The target is a tRNA nuclease CdiA C-terminal domain-containing protein from Oscillatoriales.

Target sequence: MVESNDVKTSWEIYSTAEPEYERYYFDIDSGGFVLIHREHSTTASEIFVAESLAKQGKQVKFLSERSELREKTADAEVDGELWEFKELRNATNVRGAVQRDIRDGKKQARNIVYHINQHYNILDINEGIRSAVRMDSKRLIGKITLIYNSCERQTFTREQLKNGQNFR

Starting nanobody, numbered sequentially along the chain: QVQLVESGGGLVQPRGSLRLSCAASGFTIIGYVMSWYRQAPGKEREMVSTILDEGGFTNYSDSVKGRFTISRDNAKNTVYLHMNSLKPEDTAVYYCNAEYRGENPWGQGTQVTVSS

In silico complex, binder last:
Amino acid sequence: MVESNDVKTSWEIYSTAEPEYERYYFDIDSGGFVLIHREHSTTASEIFVAESLAKQGKQVKFLSERSELREKTADAEVDGELWEFKELRNATNVRGAVQRDIRDGKKQARNIVYHINQHYNILDINEGIRSAVRMDSKRLIGKITLIYNSCERQTFTREQLKNGQNFR
Amino acid sequence: QVQLVESGGGLVQPRGSLRLSCAASGFTIIGYVMSWYRQAPGKEREMVSTILDEGGFTNYSDSVKGRFTISRDNAKNTVYLHMNSLKPEDTAVYYCNAEYRGENPWGQGTQVTVSS
């Protein structure tokens, strides 16, 4: 059960967003939402992930892809934290693709949500992630979330992954 | 096609009442946020009232609080705006809007005129 004040507060934030943000989706049961900067070209994977997060109460805000200084920027804020959105699709070497996607994603944001959008062996995914975490000597990785086409998701911190936690 | 059609506008004297209706077709309003907006001549469109589906949670602009009531009948796929104690300042075209997955359909509007 969602308390009316929490959802109303979330609606206020969503409905008063700055003009450069388009209101894409508001989840009336949870108060989660998706805002999209007019200068962000969303992919189908990004929308799938964002809607799934919003339905679970998360406030997703896709950020501008333009930078005055052409600096790298994260894809989105999720509940005020910066997140990079990655998609596993059409990879033949799943372990390698996963390792590279995490390695590249950590350069954009500490938190990475990884949409598993293909057939997979979970062992290959875990081995790719474990390799990326072990090679993260500068400790850039904060949290990794996997989300499946079922909308199931699991989140582990860098420390949990380093200590042997596995996605299922 | 997704469509919203407003009705119920008209000419009314100050302190009078009107009920506006917004019929949706091509989608169900269940699960979506429904709103009324209005636009007076020479002004930008402004929010009047919003109703969230669950529990009938509602929000109103300060200018209409206590005078207007939004409601929805999900079985009839329709949203209403009950307007009481009307003032000349309420004269505007009233539009219905749905928050529907980045596609935010608007109706053609219905004119409300409150004579001074």

All structures and effects on binding described here are computed predictions, not laboratory measurements.

The first mutant, E99Y, replaces an acidic residue in the nanobody's CDR3 with an aromatic one. The starting design cannot be placed reliably on the target, so Glu99 has no assignable partners. Predicted binding is reduced, and the starting design remains the running best. The mutant's placement is also uncertain, leaving no contacts to explain the difference.

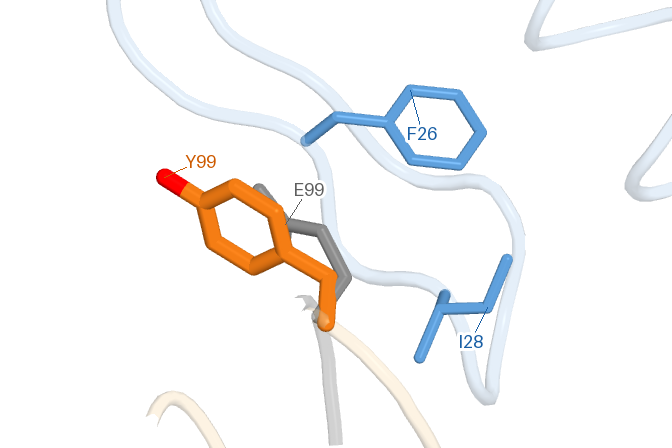
E99Y near target Phe26 and Ile28, with the old binder laid onto the new pose, the old side chain in gray, the new one in orange and target residues in blue. Dashes in these pictures mark polar contacts in a single prediction; a bond that most other predictions lack is treated as absent in the text.

T58V exchanges a hydroxyl for a methyl group in CDR2, where the contacts of Thr58 are likewise undefined. This mutant scores above the starting design and becomes the running best. The nanobody now has a discernible pose, although Val58 makes no persistent contact with the target. The benefit may be indirect, perhaps through valine's preference for an extended backbone.

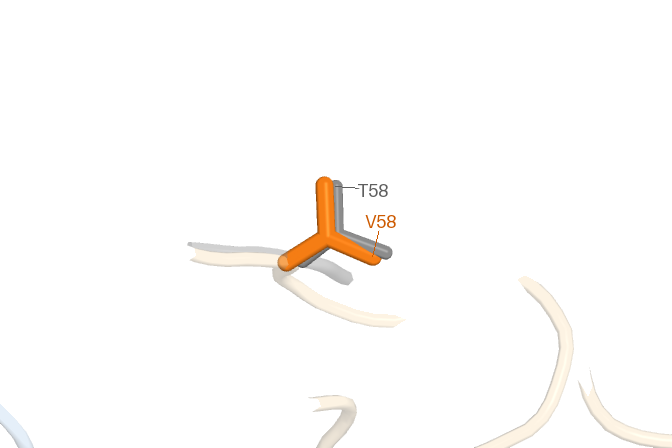
T58V, with no target residue close enough to be drawn.

F57Q alters the neighboring CDR2 position, where Phe57 rests against Lys8 in a target helix. The replacement is predicted to weaken binding greatly and is dropped. With Gln57, the complex no longer has a dependable arrangement. A polar amide is probably a poor substitute for a nonpolar surface beside the hydrocarbon part of the lysine.

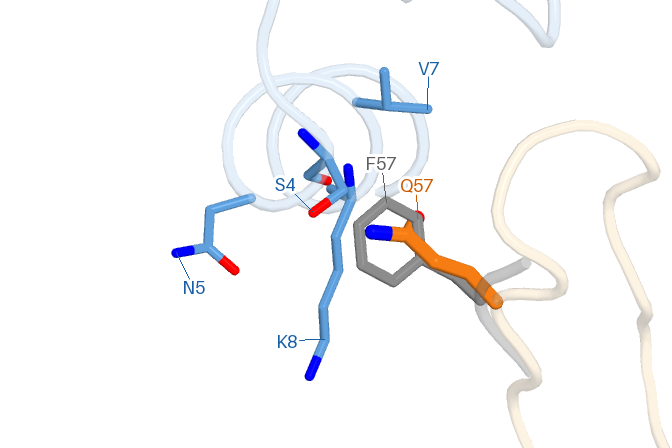
F57Q near target Ser4, Asn5, Val7 and Lys8, with the variant laid onto the earlier design's pose.

F57L replaces the same ring, and its contact with target Lys8, with a branched aliphatic side chain. The mutant is predicted to bind much more tightly and takes over as the running best. Leu57 lies against target Val7 and Trp11, and the pose shifts. New hydrogen bonds join nanobody Ser35 to target Arg23, the nanobody Val58 backbone to target Trp11, and nanobody Asn59 to target Glu12. A backbone hydrogen bond between nanobody Gly102 and target Tyr24 is lost. Leucine seems to keep the needed hydrophobicity in a shape that lets CDR2 settle against the helix.

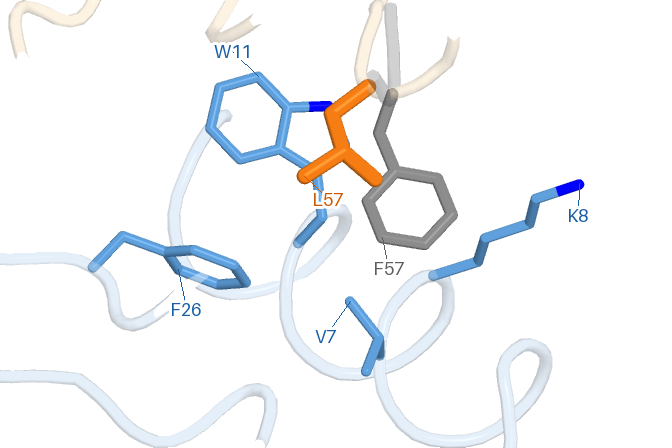
F57L near target Val7, Lys8, Trp11 and Phe26, with the old binder laid onto the new pose.

T50E+L57M changes two CDR2 residues that touch target Trp11, with Leu57 also reaching target Val7. The pair scores far below the running best, and neither replacement is kept. No reliable pose remains. A carboxylate beside the indole ring could be costly, as could the flexibility of methionine, but their effects cannot be separated here.

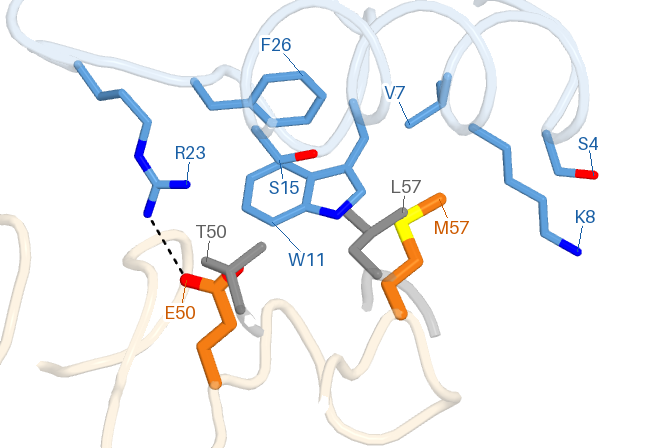
T50E+L57M near target Ser4, Val7, Lys8, Trp11, Ser15, Arg23 and Phe26.

E99Q removes the charge from CDR3 Glu99, which forms a salt bridge with Arg23 on a target strand, lies against that residue and hydrogen-bonds to its backbone. Predicted binding is sharply reduced, so Glu99 stays. Gln99 preserves the packing and the backbone hydrogen bond but cannot form the salt bridge. Since the two side chains are nearly the same shape, the negative charge is probably what matters, consistent with the earlier result for tyrosine.

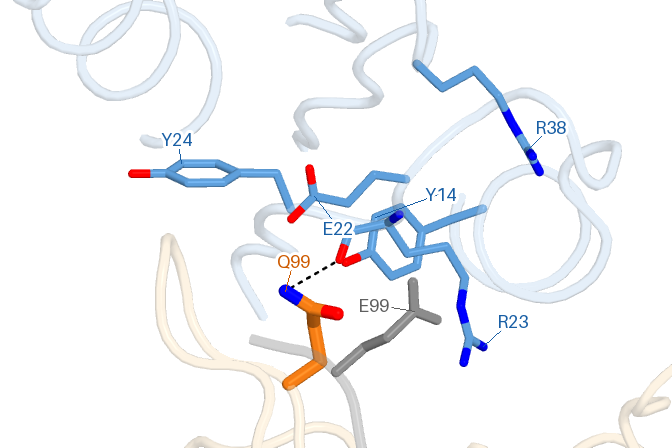
E99Q near target Tyr14, Glu22, Arg23, Tyr24 and Arg38.

R101K exchanges one basic residue for another in CDR3. Arg101 makes a backbone-to-backbone hydrogen bond with target Tyr24, leans on Tyr24 and Tyr25, and forms a salt bridge with target Glu51, while lying near the like charge of target Lys55. The replacement is predicted to be helpful and joins the running best. Lys101 retains the hydrogen bond, both tyrosine contacts and the salt bridge, adds packing with Glu51, and is no longer close to Lys55. The shorter side chain likely preserves the attraction with less repulsion.

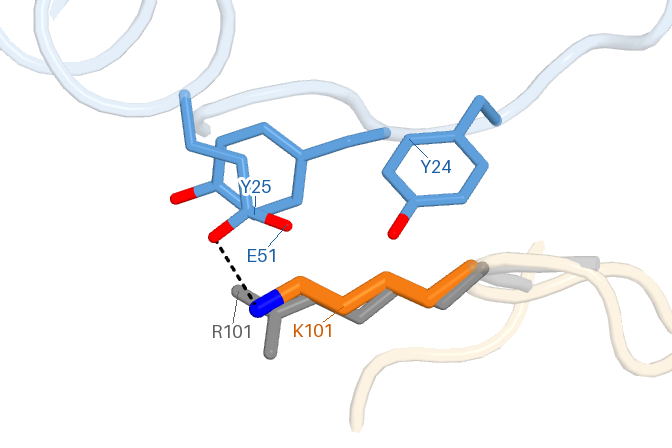
R101K near target Tyr24, Tyr25 and Glu51.

V33G removes a CDR1 side chain that touches target Trp11. This is predicted to be very harmful, and Val33 is retained. The mutant has no well-defined position on the target. Glycine presumably leaves a gap beside the indole and may also loosen the nanobody's backbone.

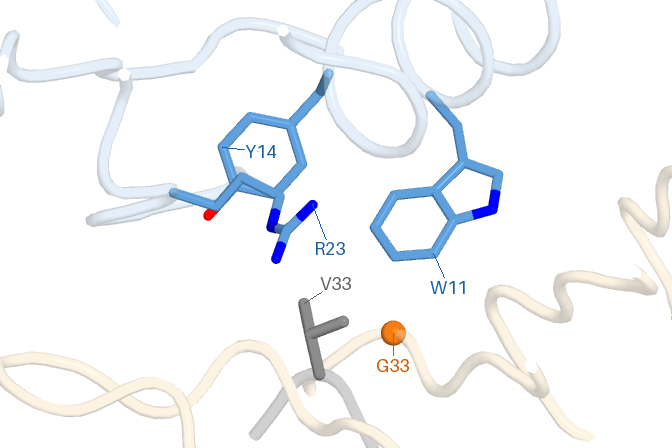
V33G near target Trp11, Tyr14 and Arg23.

In Y100I, a CDR3 tyrosine that lies against target Tyr25 becomes isoleucine. The mutant falls far below the running best and is set aside. Ile100 has no lasting contact with the target, and nanobody Leu57 loses touch with target Val7. Hydrogen bonds appear from nanobody Tyr37 to target Arg23 and from nanobody Glu99 to target Tyr14, but evidently do not compensate. Contact with Tyr25 appears to need the reach or flat face of a ring, beyond hydrophobicity alone.

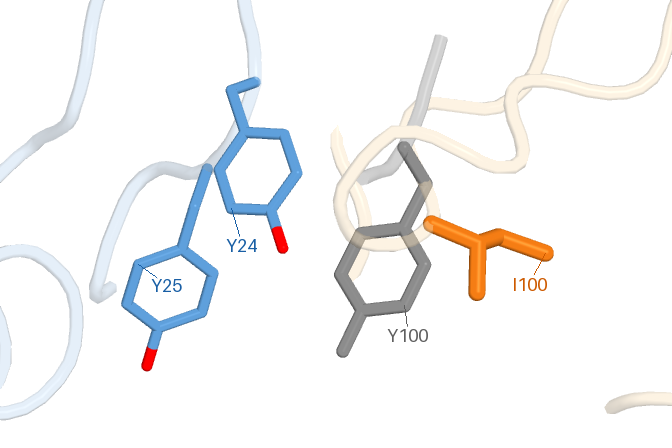
Y100I near target Tyr24 and Tyr25.

L57D puts an acid in place of Leu57, which in the running best touches target Val7, Lys8, Trp11 and Ile28. A large weakening of binding is predicted, and the replacement is discarded. The nanobody can no longer be positioned with confidence. Although Lys8 offers an opposite charge, this patch is mostly nonpolar, and burying a carboxylate there is probably expensive.

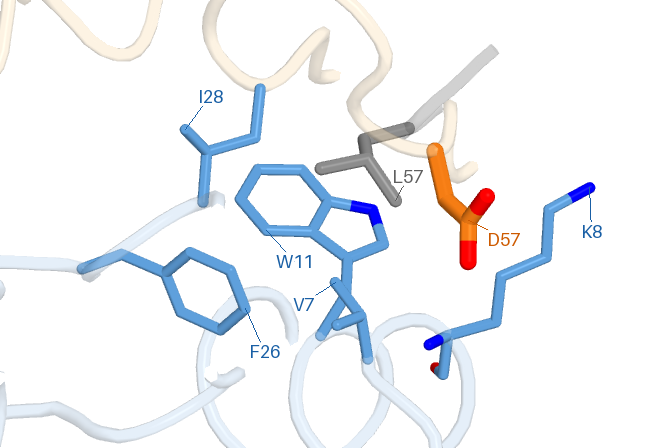
L57D near target Val7, Lys8, Trp11, Phe26 and Ile28, with the variant laid onto the earlier design's pose.

L57Y introduces an aromatic ring into the same patch, where leucine meets target Val7, Lys8, Trp11 and Ile28. The mutant is predicted to bind more weakly, so Leu57 stays. Tyr57 touches only Lys8 and Trp11, and the pose shifts. The hydrogen bonds from nanobody Ser35, Val58 and Asn59 that arrived with leucine disappear, while the one between nanobody Gly102 and target Tyr24 returns. This resembles the arrangement with phenylalanine and suggests that a bulky ring keeps CDR2 from seating closely.

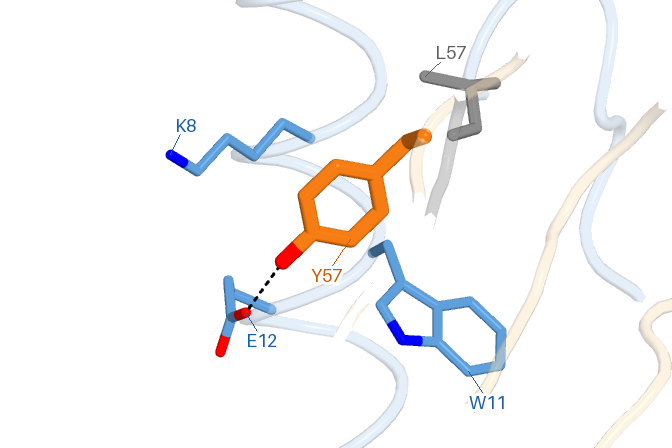
L57Y near target Lys8, Trp11 and Glu12, with the old binder laid onto the new pose.

K101F replaces the CDR3 lysine that pairs with target Glu51, touches target Tyr24 and Tyr25, and hydrogen-bonds to the Tyr24 backbone. Predicted binding is greatly reduced, and Lys101 is kept. The mutant yields no trustworthy pose. Phenylalanine cannot make the salt bridge that both arginine and lysine make, so a positive charge probably matters more here than an aromatic partner for the tyrosines.

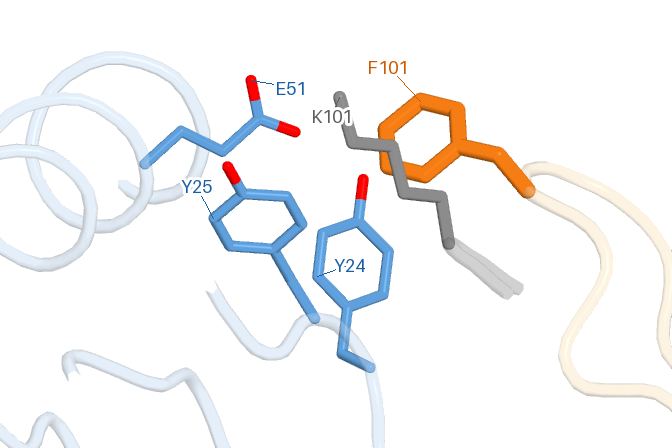
K101F near target Tyr24, Tyr25 and Glu51.

D53N neutralizes a CDR2 aspartate that touches Ile28 in a target loop. Predicted binding is essentially unchanged, and the running best keeps Asp53. Asn53 makes the same contact, which suggests that it does not depend on charge.

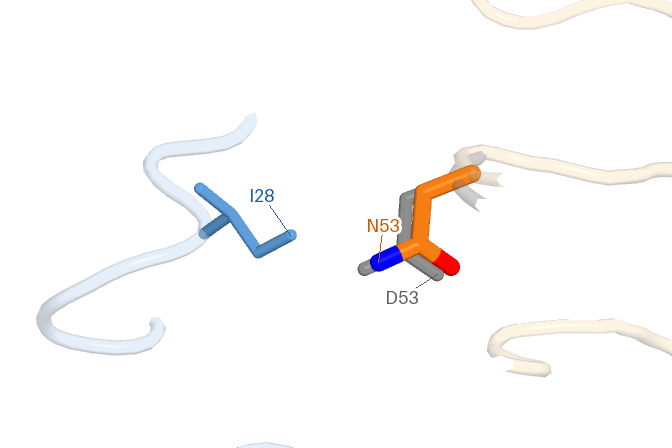
D53N near target Ile28.

V58I+E99H combines replacements in CDR2 and CDR3. Val58 hydrogen-bonds to target Trp11 through its backbone, and Glu99 lies against target Arg23 and forms a salt bridge with it. Together the replacements are predicted to be strongly harmful, and both are dropped. The binding arrangement becomes uncertain. Loss of the acid is a plausible cause, given E99Q, but a contribution from Ile58 cannot be excluded.

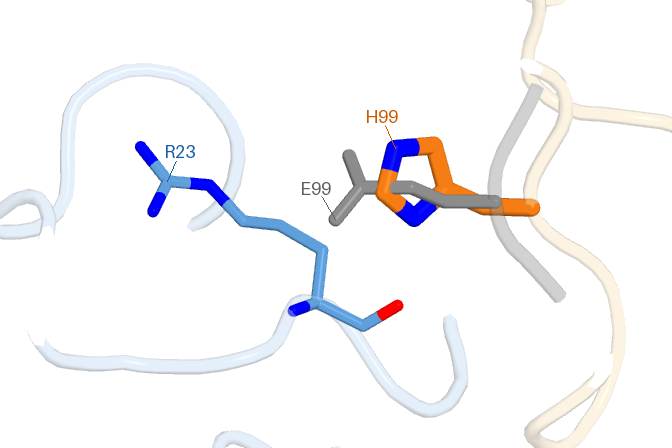
The E99H replacement of V58I+E99H, near target Arg23.

I30S+G31N places small polar side chains at two CDR1 positions where neither original residue consistently touches the target. The pair is predicted to strengthen binding and is carried forward. Ser30 and Asn31 make no stable target contacts either, and nanobody Leu57 loses its contact with target Val7, so the contacts do not explain the gain. Removing an exposed hydrophobic residue or restraining the loop might help, but neither replacement can be credited alone.

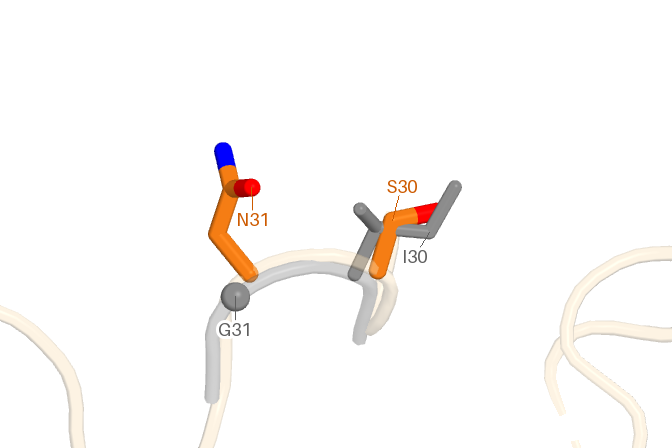
I30S+G31N, with no target residue close enough to be drawn.

The best design overall carries I30S+G31N+F57L+T58V+R101K. It scores far above the starting nanobody, and its interface is predicted with confidence.

Final sequence: QVQLVESGGGLVQPRGSLRLSCAASGFTISNYVMSWYRQAPGKEREMVSTILDEGGLVNYSDSVKGRFTISRDNAKNTVYLHMNSLKPEDTAVYYCNAEYKGENPWGQGTQVTVSS

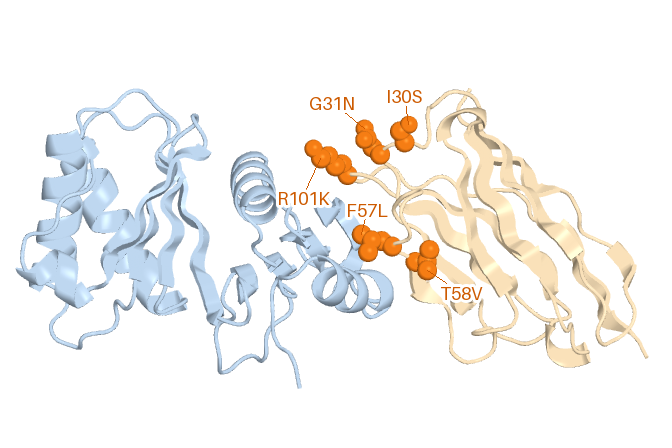
The whole final complex, with the target in pale blue, the nanobody in pale orange and side chains that differ from the start as orange spheres.

The predictions favor a binder that covers the target's helical Trp11 and engages the neighboring strand from Arg23 to Phe26. Nanobody Val33, Thr50, Leu52 and Leu57 surround Trp11, with Leu52 also reaching target Phe26 and Ile28, and Leu57 reaching target Lys8 and Ile28. Hydrogen bonds from the nanobody's Val58 backbone, Asn59 and Ser35 to target Trp11, Ser15 and Arg23, respectively, support this contact. In CDR3, the preferred pattern is an acid at position 99 for target Arg23, an aromatic ring at 100 for target Tyr25, and a base at 101, lysine ahead of arginine, for target Glu51.

Position 57 does best with a compact hydrophobic side chain, while position 53 accepts aspartate or asparagine. Valine at 58 and the serine and asparagine pair at 30 and 31 are also favored, though for less clear reasons. The predictions argue against polar, acidic or aromatic side chains at 57, glycine at 33, isoleucine at 100, and loss of the charge at either 99 or 101.